Engineer: An asparagine on one strand of the target, a fimbrial-type adhesion domain-containing protein, lies where the first and second helices of a 69-residue minibinder both reach it.

The target sequence is MKLTKIAAVVILAGTLSSFAQAQDQGHGSVTFTGSIIDAACSIANGKQDVYLGEISNAALAANSNTGNSTPVNFTIDLQNCDASAGHVSTTFSGAVDANDTTKTHLGITGTGSGAGIVLTDGAGKPITLGAATAPQDLQEGNNTLLFSAYLQGDGASAVIVPGEFTAIADFTLDYN

The starting binder is SKAQLERELAFYRMNLEMAKKKAAAGLITKSEARVNLKNYQKYLEKAEDPELKEVFRQQIQFYEEFLAQ

Computed backbone of the complex, before any changes:
């Protein structure tokens, strides 16, 4: 009588085990990060902050407001280079110094004015914004691209205003 | 490579000569000297080539002497 004919009351008996919910099963995440690079090289230091120091007004005012601050060096460090790419050139871009009559220097923002930033290549030649540097031969493995930055007064008509400044440049590498 | 080393040596030697001229003209601030000193100390720590190390020591000595005045 117990096994097969208990019809009425047990119809909806919750003898069906509630199905286990996977609540507190232990969960987590794995984050995978990396980069897809140009086959020639990877860039070890793609973002940099370069502090130029406190610059004397006399340095900028020299030679009819065309004087320079003391250069500060920076590098672009290339790793895992395949020398089959041959050469590399660098193009810097950013807001042009509107008060520089040559329109080649990097513009500054902030409370200081009357100067722009000059970038130089590894030969000490001033770089024109938007123009590629002279190509540098690549060697297999590590390569160092040498640069410097300094302020230069905007020229004879400049009004050099002491203050703080900031500038931003982007760079692009061209492998040939 | 030799070519890369020669470019680096020429670059840093040129920078030292420019700094000497600016210092003689009274156109370097102590702030600028501290920035350059810190950078050359960092470069010396990473350098492997003996000639490059010597160039960085010369830069460090120049800016240390400037700051001591």
């Amino acid at each position: 009588m117990k096994l097969t004919k208990i019809a009425a009351v047990v119809i909806l008996a919750g003898t069906l085990s509630s199905f286990a919910q996977a609540q507190d099963q232990g969960h987590g995440s794995v984050t995978f990060t990396g980069s897809i690079i140009d086959a020639a090289c990877s860039i070890a230091n793609g973002k940099q902050d370069v502090y130029l120091g406190e610059i004397s007004n006399a340095a900028l005012a020299a030679n009819s407001n065309t004087g320079n601050s003391t250069p500060v060096n920076f590098t672009i460090d290339l790793q895992n280079c395949d020398a089959s790419a041959g050469h590399v050139s660098t193009t810097f871009s950013g807001a042009v110094d509107a008060n520089d009559t040559t329109k080649t220097h990097l513009g500054i923002t902030g409370t200081g004015s009357g100067a722009g930033i000059v970038l130089t290549d590894g030969a000490g030649k001033p770089i024109t914004l938007g123009a590629a540097t002279a190509p540098q031969d690549l060697q297999e493995g590590n390569n160092t691209l040498l640069f410097s930055a300094y302020l230069q007064g905007d020229g004879a008509s400049a009004v050099i205003v002491p203050g703080e400044f900031t500038a931003i440049a982007d760079f692009t590498l061209d492998y040939n | 490579s030799k070519a890369q080393l020669e470019r680096e040596l020429a670059f840093y030697r040129m920078n030292l000569e420019m700094a000497k001229k600016k210092a003689a003209a009274g156109l370097i601030t102590k702030s600028e000297a501290r920035v350059n000193l810190k950078n050359y100390q960092k470069y010396l720590e990473k350098a492997e080539d003996p000639e490059l190390k010597e160039v960085f020591r010369q830069q460090i000595q120049f800016y240390e002497e400037f700051l001591a005045q």

Analyst: That is target N73. Every structure and binding effect here is computed rather than measured. Binder helix 1 lies across target N73, G122 to G124 and L146 to S148. The following loop meets target E54 to A59, and helix 2 runs along target T70 to N73.

Engineer: In that binder loop, T29 hydrogen-bonds to the backbone of target E54 and rests against I55 and S56. Is T29F likely to hurt the interaction?

Analyst: Yes, it is predicted to hurt, and the mutant has no reliable placement on the target. Phenylalanine lacks the hydroxyl and is probably too bulky to sit so near the target backbone.

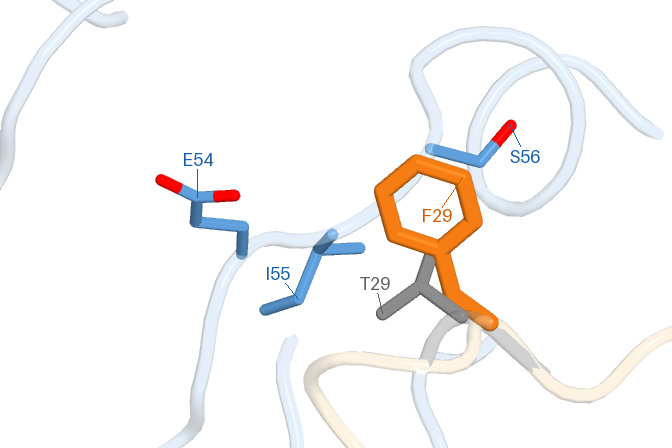
T29F beside target E54, I55 and S56, with the old side chain gray, the new one orange and target residues blue. Throughout, dashed lines are the polar contacts of just the one model drawn; a bond that most other predictions lack is treated as absent in the text.

Engineer: Y43, in binder helix 2, leans on target N73 and hydrogen-bonds to its backbone. Does Y43H outperform the starting design?

Analyst: It does, by a large predicted margin. H43 hydrogen-bonds to target N73, binder N39 gains bonds to that residue's side chain and backbone, and binder K46 forms a salt bridge with target D77. The smaller polar ring may let the helix settle against the strand. This mutant becomes the parent sequence, the one that changes are made on and compared with.

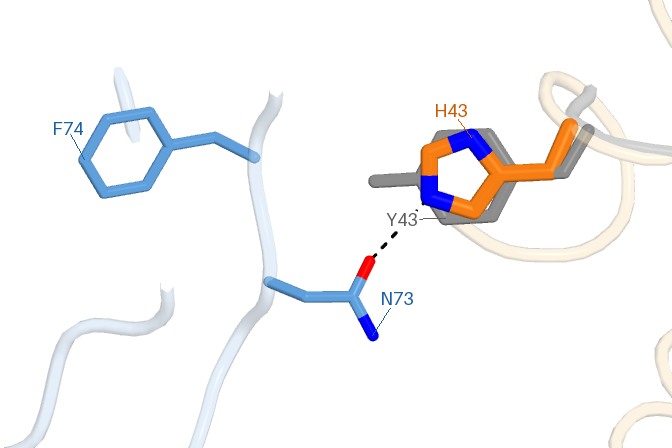
Y43H with target N73 and F74.

Engineer: Binder V35, also in helix 2, sits against target Y51 and V72. Would V35E count as affinity-maturing?

Analyst: No, predicted affinity erodes sharply, and no dependable bound arrangement emerges. Pressing a carboxylate against this largely nonpolar patch probably strips away its water with little in return.

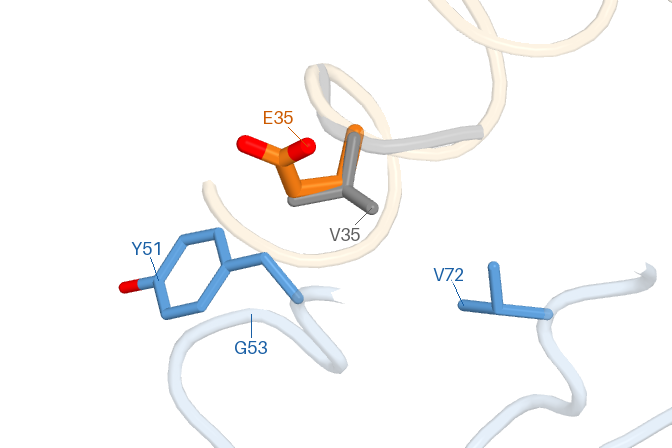
V35E near target Y51, G53 and V72.

Engineer: K22, in binder helix 1, hydrogen-bonds to the backbone of target N68 and lies along S69 and T70. Will K22Q let the binder engage more strongly?

Analyst: No, it is expected to engage about as strongly. Q22 hydrogen-bonds to target T70 and the backbones of N68 and S69, while binder L27 loses touch with target A58. The exchanges seem to cancel, and K22 stays.

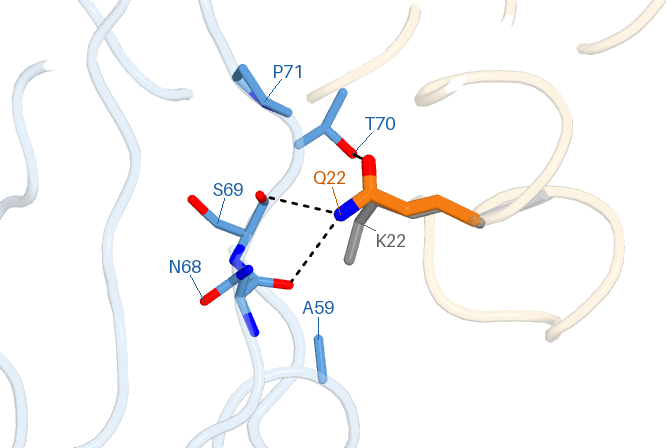
K22Q with target N68, S69 and T70.

Engineer: Binder N36, in helix 2, hydrogen-bonds to the backbone of target P71. Is N36H likely to do harm?

Analyst: Yes, the predicted harm is severe, and the binder can no longer be placed with confidence. Histidine can also donate a hydrogen bond, but its ring may not fit the space that the short amide occupies.

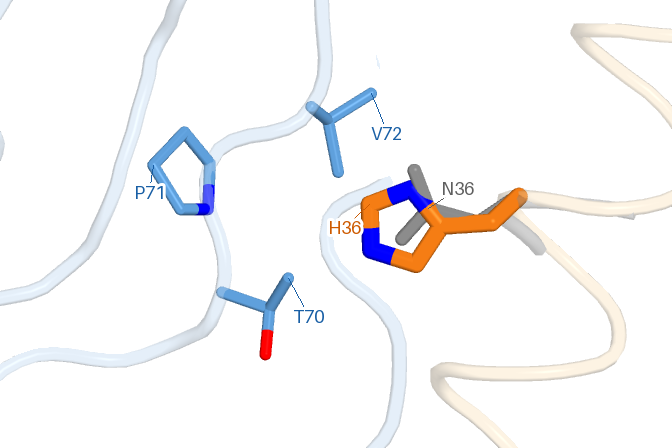
N36H beside target T70, P71 and V72.

Engineer: F11, in binder helix 1, touches target N73, G122, L146 and F147. Does F11V outperform the parent sequence?

Analyst: No, it is predicted to underperform badly, with no trustworthy bound structure. The phenyl ring spans neighboring strands and a loop of the target, and valine is probably too short to cover that surface despite being hydrophobic.

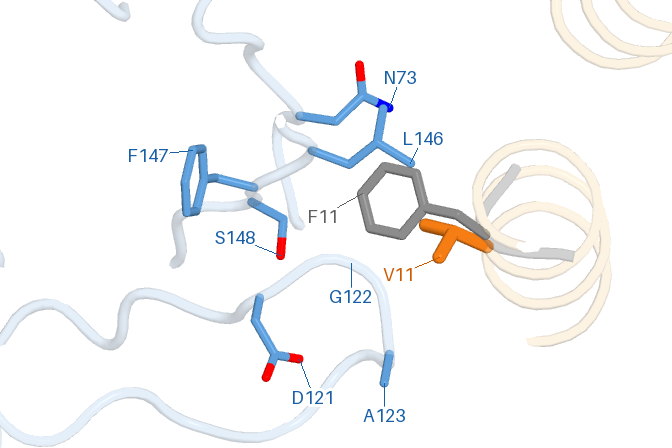
F11V laid onto the parent sequence's pose, with target N73, G122, L146 and F147.

Engineer: In the parent sequence, N15 of helix 1 only grazes target N73. Would N15M mature affinity?

Analyst: Yes, computed affinity improves. M15 lies against target P71, N73 and S148, although the salt bridge from binder K46 to target D77 disappears. A longer, flexible, nonpolar side chain probably fills space that asparagine leaves open. The parent sequence now carries Y43H+N15M.

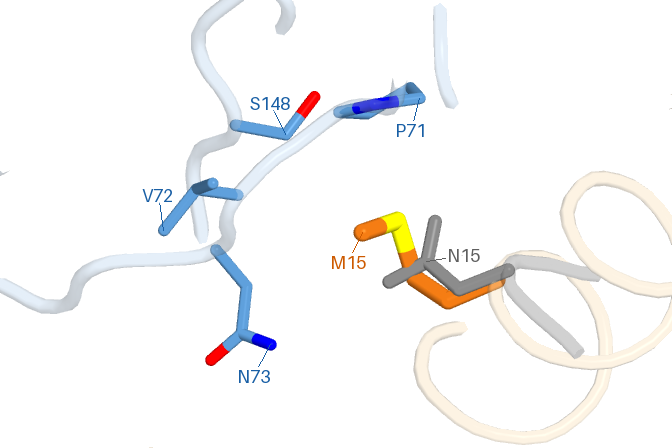
N15M among target P71, V72, N73 and S148.

Engineer: On this background, binder N36 makes only faint contact with target T70, P71 and V72. Will N36I make the binder hold more strongly?

Analyst: No, less strongly, by the prediction. I36 does meet target T70 and V72, but binder V35 loses its own contact with V72. As with histidine, a bulkier side chain may crowd this spot.

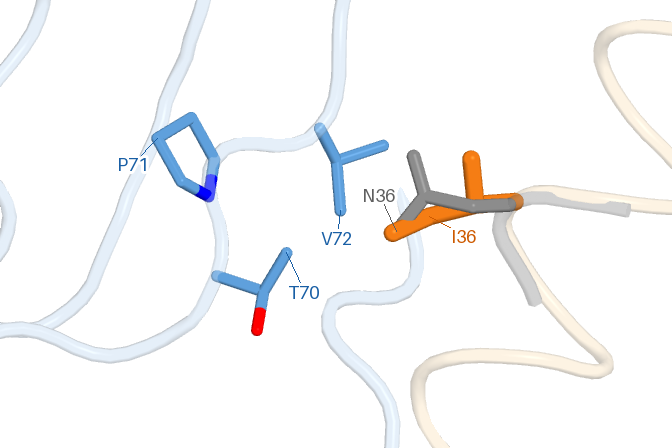
N36I with target T70, P71 and V72.

Engineer: Binder T29 still bonds to the backbone of target E54 and touches I55 and S56. Should I expect T29Y to hurt?

Analyst: Yes, predicted binding falls steeply. Y29 touches and hydrogen-bonds to target S56 but gives up E54 and I55. Binder L27 loses target A59, though binder N36 regains its bond to the target P71 backbone. Both aromatic replacements fare poorly, which suggests that the loop needs a small residue here, with its hydroxyl close to the main chain.

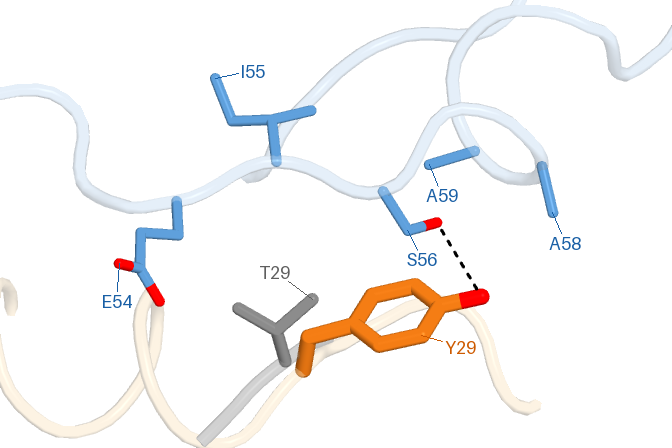
T29Y near target E54, I55, S56 and A59.

Engineer: E32, in binder helix 2, rests on target I55 and T70 and hydrogen-bonds to both the side chain and backbone of T70. Does E32V beat the parent sequence?

Analyst: No, it is predicted to fall far behind. V32 touches target G53 and T70 without hydrogen bonding. Binder K22 shifts from target T70 to N68, and binder T29 and N36 gain contacts, but these apparently cannot replace the carboxylate's bonds.

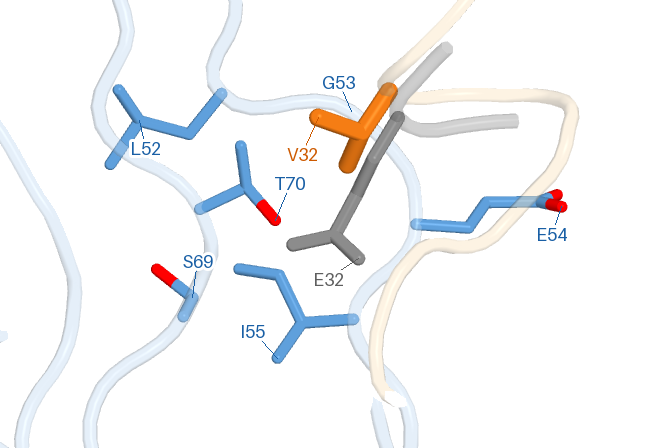
E32V with target G53, I55 and T70.

Engineer: Binder E64, in helix 3, has no lasting contact with the target. Is E64K an affinity-maturing change?

Analyst: No, modelled affinity stays flat. Lysine makes no stable contact either, so the charge reversal is probably too remote to matter. E64 stays.

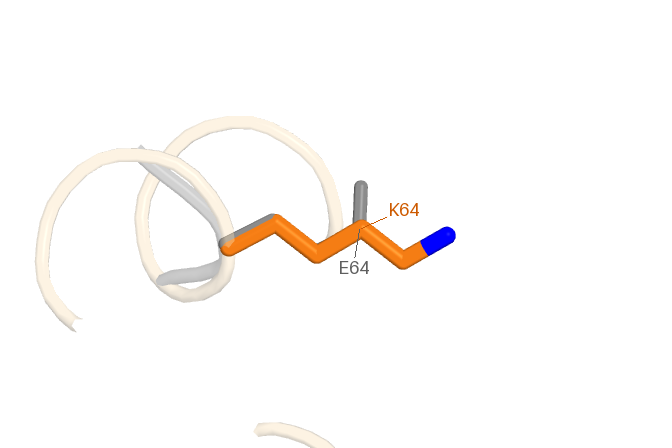
E64K, with no target residue near enough to be drawn.

Engineer: I28, in the binder loop, just brushes target T70. Will I28M let the binder engage more strongly?

Analyst: Yes, it is predicted to. M28 settles against target T70, binder K22 moves its packing from there to target N68, and binder M15 adds contact with target V72. Unbranched methionine probably reaches a surface that isoleucine cannot. The parent sequence becomes Y43H+N15M+I28M.

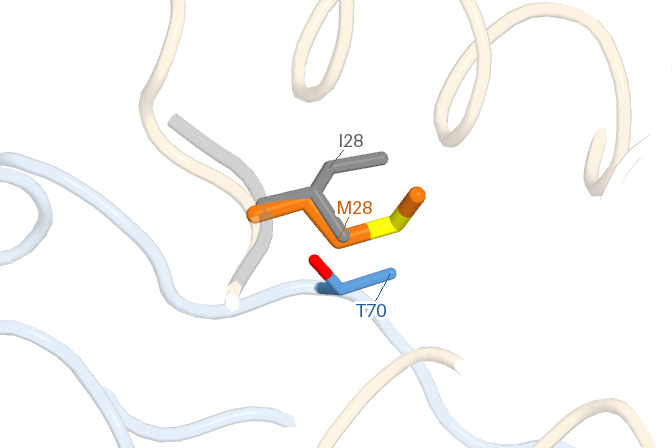
I28M beside target T70.

Engineer: E8, in binder helix 1, lies against target L146. Is E8Y likely to weaken the interaction?

Analyst: No, the predicted interaction stays about the same. Y8 keeps target L146, touches T144 and bonds to its backbone. Binder Q4 picks up target Q139 and N143, while binder S1 loses a hydrogen bond to that Q139. The added contacts bring no clear gain, for reasons they don't reveal, and E8 stays.

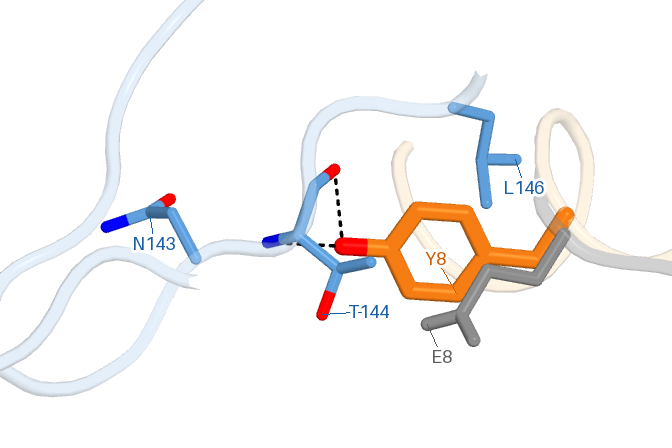
E8Y with target N143, T144 and L146.

Engineer: Binder K22 now rests on target N68 and bonds to its backbone. Does K22I outperform the parent sequence?

Analyst: No, computed performance is on par. I22 contacts target T70 instead, and binder N36 bonds to the backbone of target P71. Together with glutamine, this suggests a position with several equally useful ways to touch the target. The change is not kept.

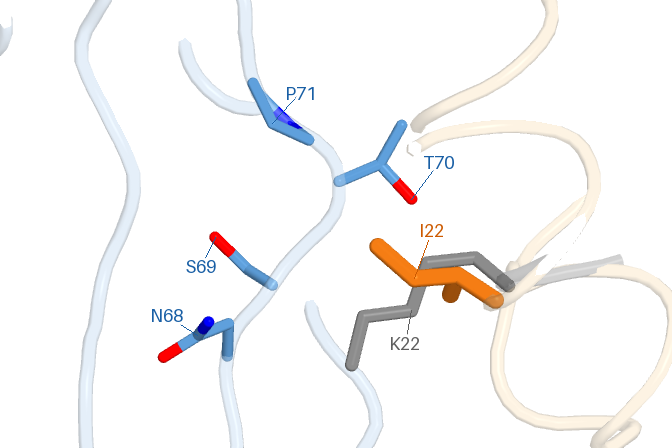
K22I near target N68, S69 and T70.

Engineer: Binder H43 hydrogen-bonds to target N73. Would H43F mature affinity?

Analyst: No, it greatly erodes predicted affinity. F43 hardly reaches target N73, binder N39 loses its bonds to that residue, and binder M15 loses target V72. Tyrosine and phenylalanine both trail histidine, so the likely requirement is a compact ring that can itself hydrogen-bond.

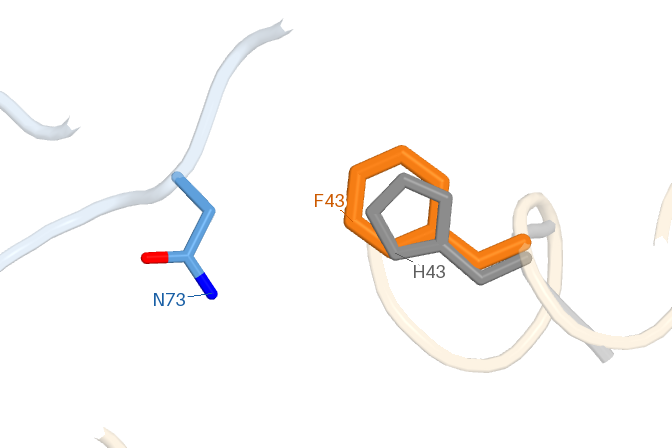
H43F beside target N73.

Engineer: Binder E32 retains its contact with target I55 and its hydrogen bonds to T70. Will E32F give stronger engagement?

Analyst: No, much weaker engagement is expected. F32 lies against target L52, T70 and V72 but cannot make those bonds. Binder T29 also loses target I55 and S56, and binder S31 loses its bond to the target E54 backbone. The ring seems to dislodge its neighbors.

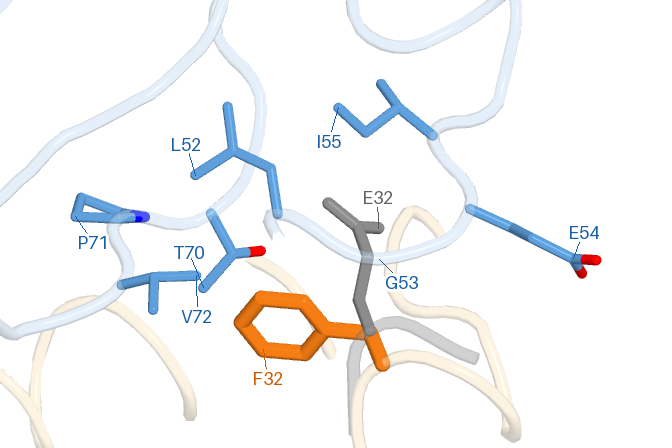
E32F among target L52, I55, T70 and V72.

Engineer: L27, in the binder loop, covers A58 and A59 on a target helix. Is L27Q likely to hurt?

Analyst: No, modelled binding is about the same. Q27 keeps target A59, and binder Q4 gains contact with target Q139. The small alanine patch probably makes few demands on its partner. L27 stays.

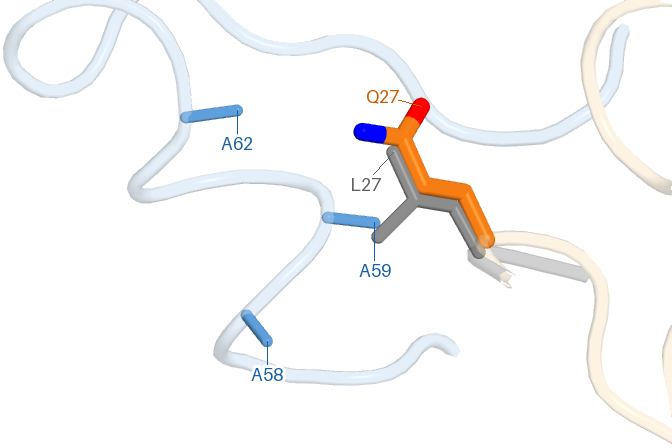
L27Q with target A58, A59 and A62.

Engineer: Returning to binder E32, which sits on target I55 and bonds to T70, does E32N outperform the parent sequence?

Analyst: No, its predicted binding is far poorer. N32 bonds to the backbones of target L52 and T70, and binder K22 regains contact with T70, but this position's bond to the T70 side chain and its packing on target I55 are gone. Polarity alone seems insufficient, and glutamate's reach and carboxylate probably both matter.

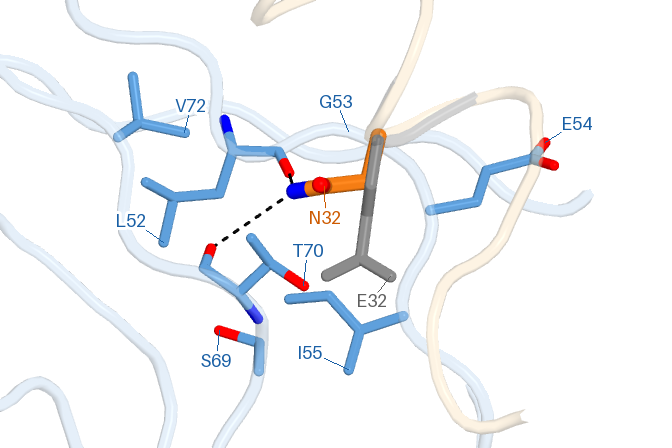
E32N near target L52, I55 and T70.

Engineer: Which design ranks best overall?

Analyst: The Y43H+N15M+I28M mutant, which is predicted to bind far better than the start and has a confidently modelled interface.

Its sequence is SKAQLERELAFYRMMLEMAKKKAAAGLMTKSEARVNLKNYQKHLEKAEDPELKEVFRQQIQFYEEFLAQ

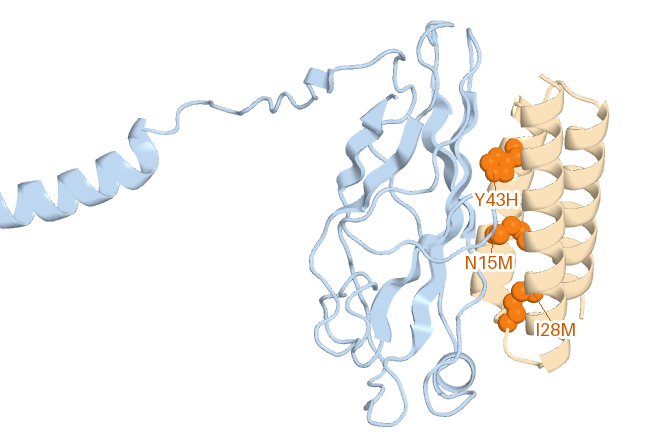
The whole final complex, with the target pale blue, the binder pale orange and the Y43H+N15M+I28M side chains as orange spheres.

Engineer: What does this target want from a binder?

Analyst: The predictions favor well-fitted hydrogen bonds along target T70 to N73, with nonpolar packing around them. On the binder, that means glutamate at 32 for target T70, and histidine at 43, alongside N39 and Y40, for target N73. Threonine suits binder position 29, against the backbone of target E54. For packing, they favor a broad aromatic ring at binder position 11, a small hydrophobic residue at 35, and flexible methionines at 15 and 28.

They disfavor aromatic bulk at binder position 29, tyrosine or phenylalanine at 43, histidine or isoleucine at 36, a negative charge at 35, a short side chain at 11, and every replacement tried at 32. Binder positions 8, 22, 27 and 64 tolerate the changes tried without benefiting. Extra contacts alone do not ensure better predicted binding, especially when they displace the bonds to target E54, T70 or N73.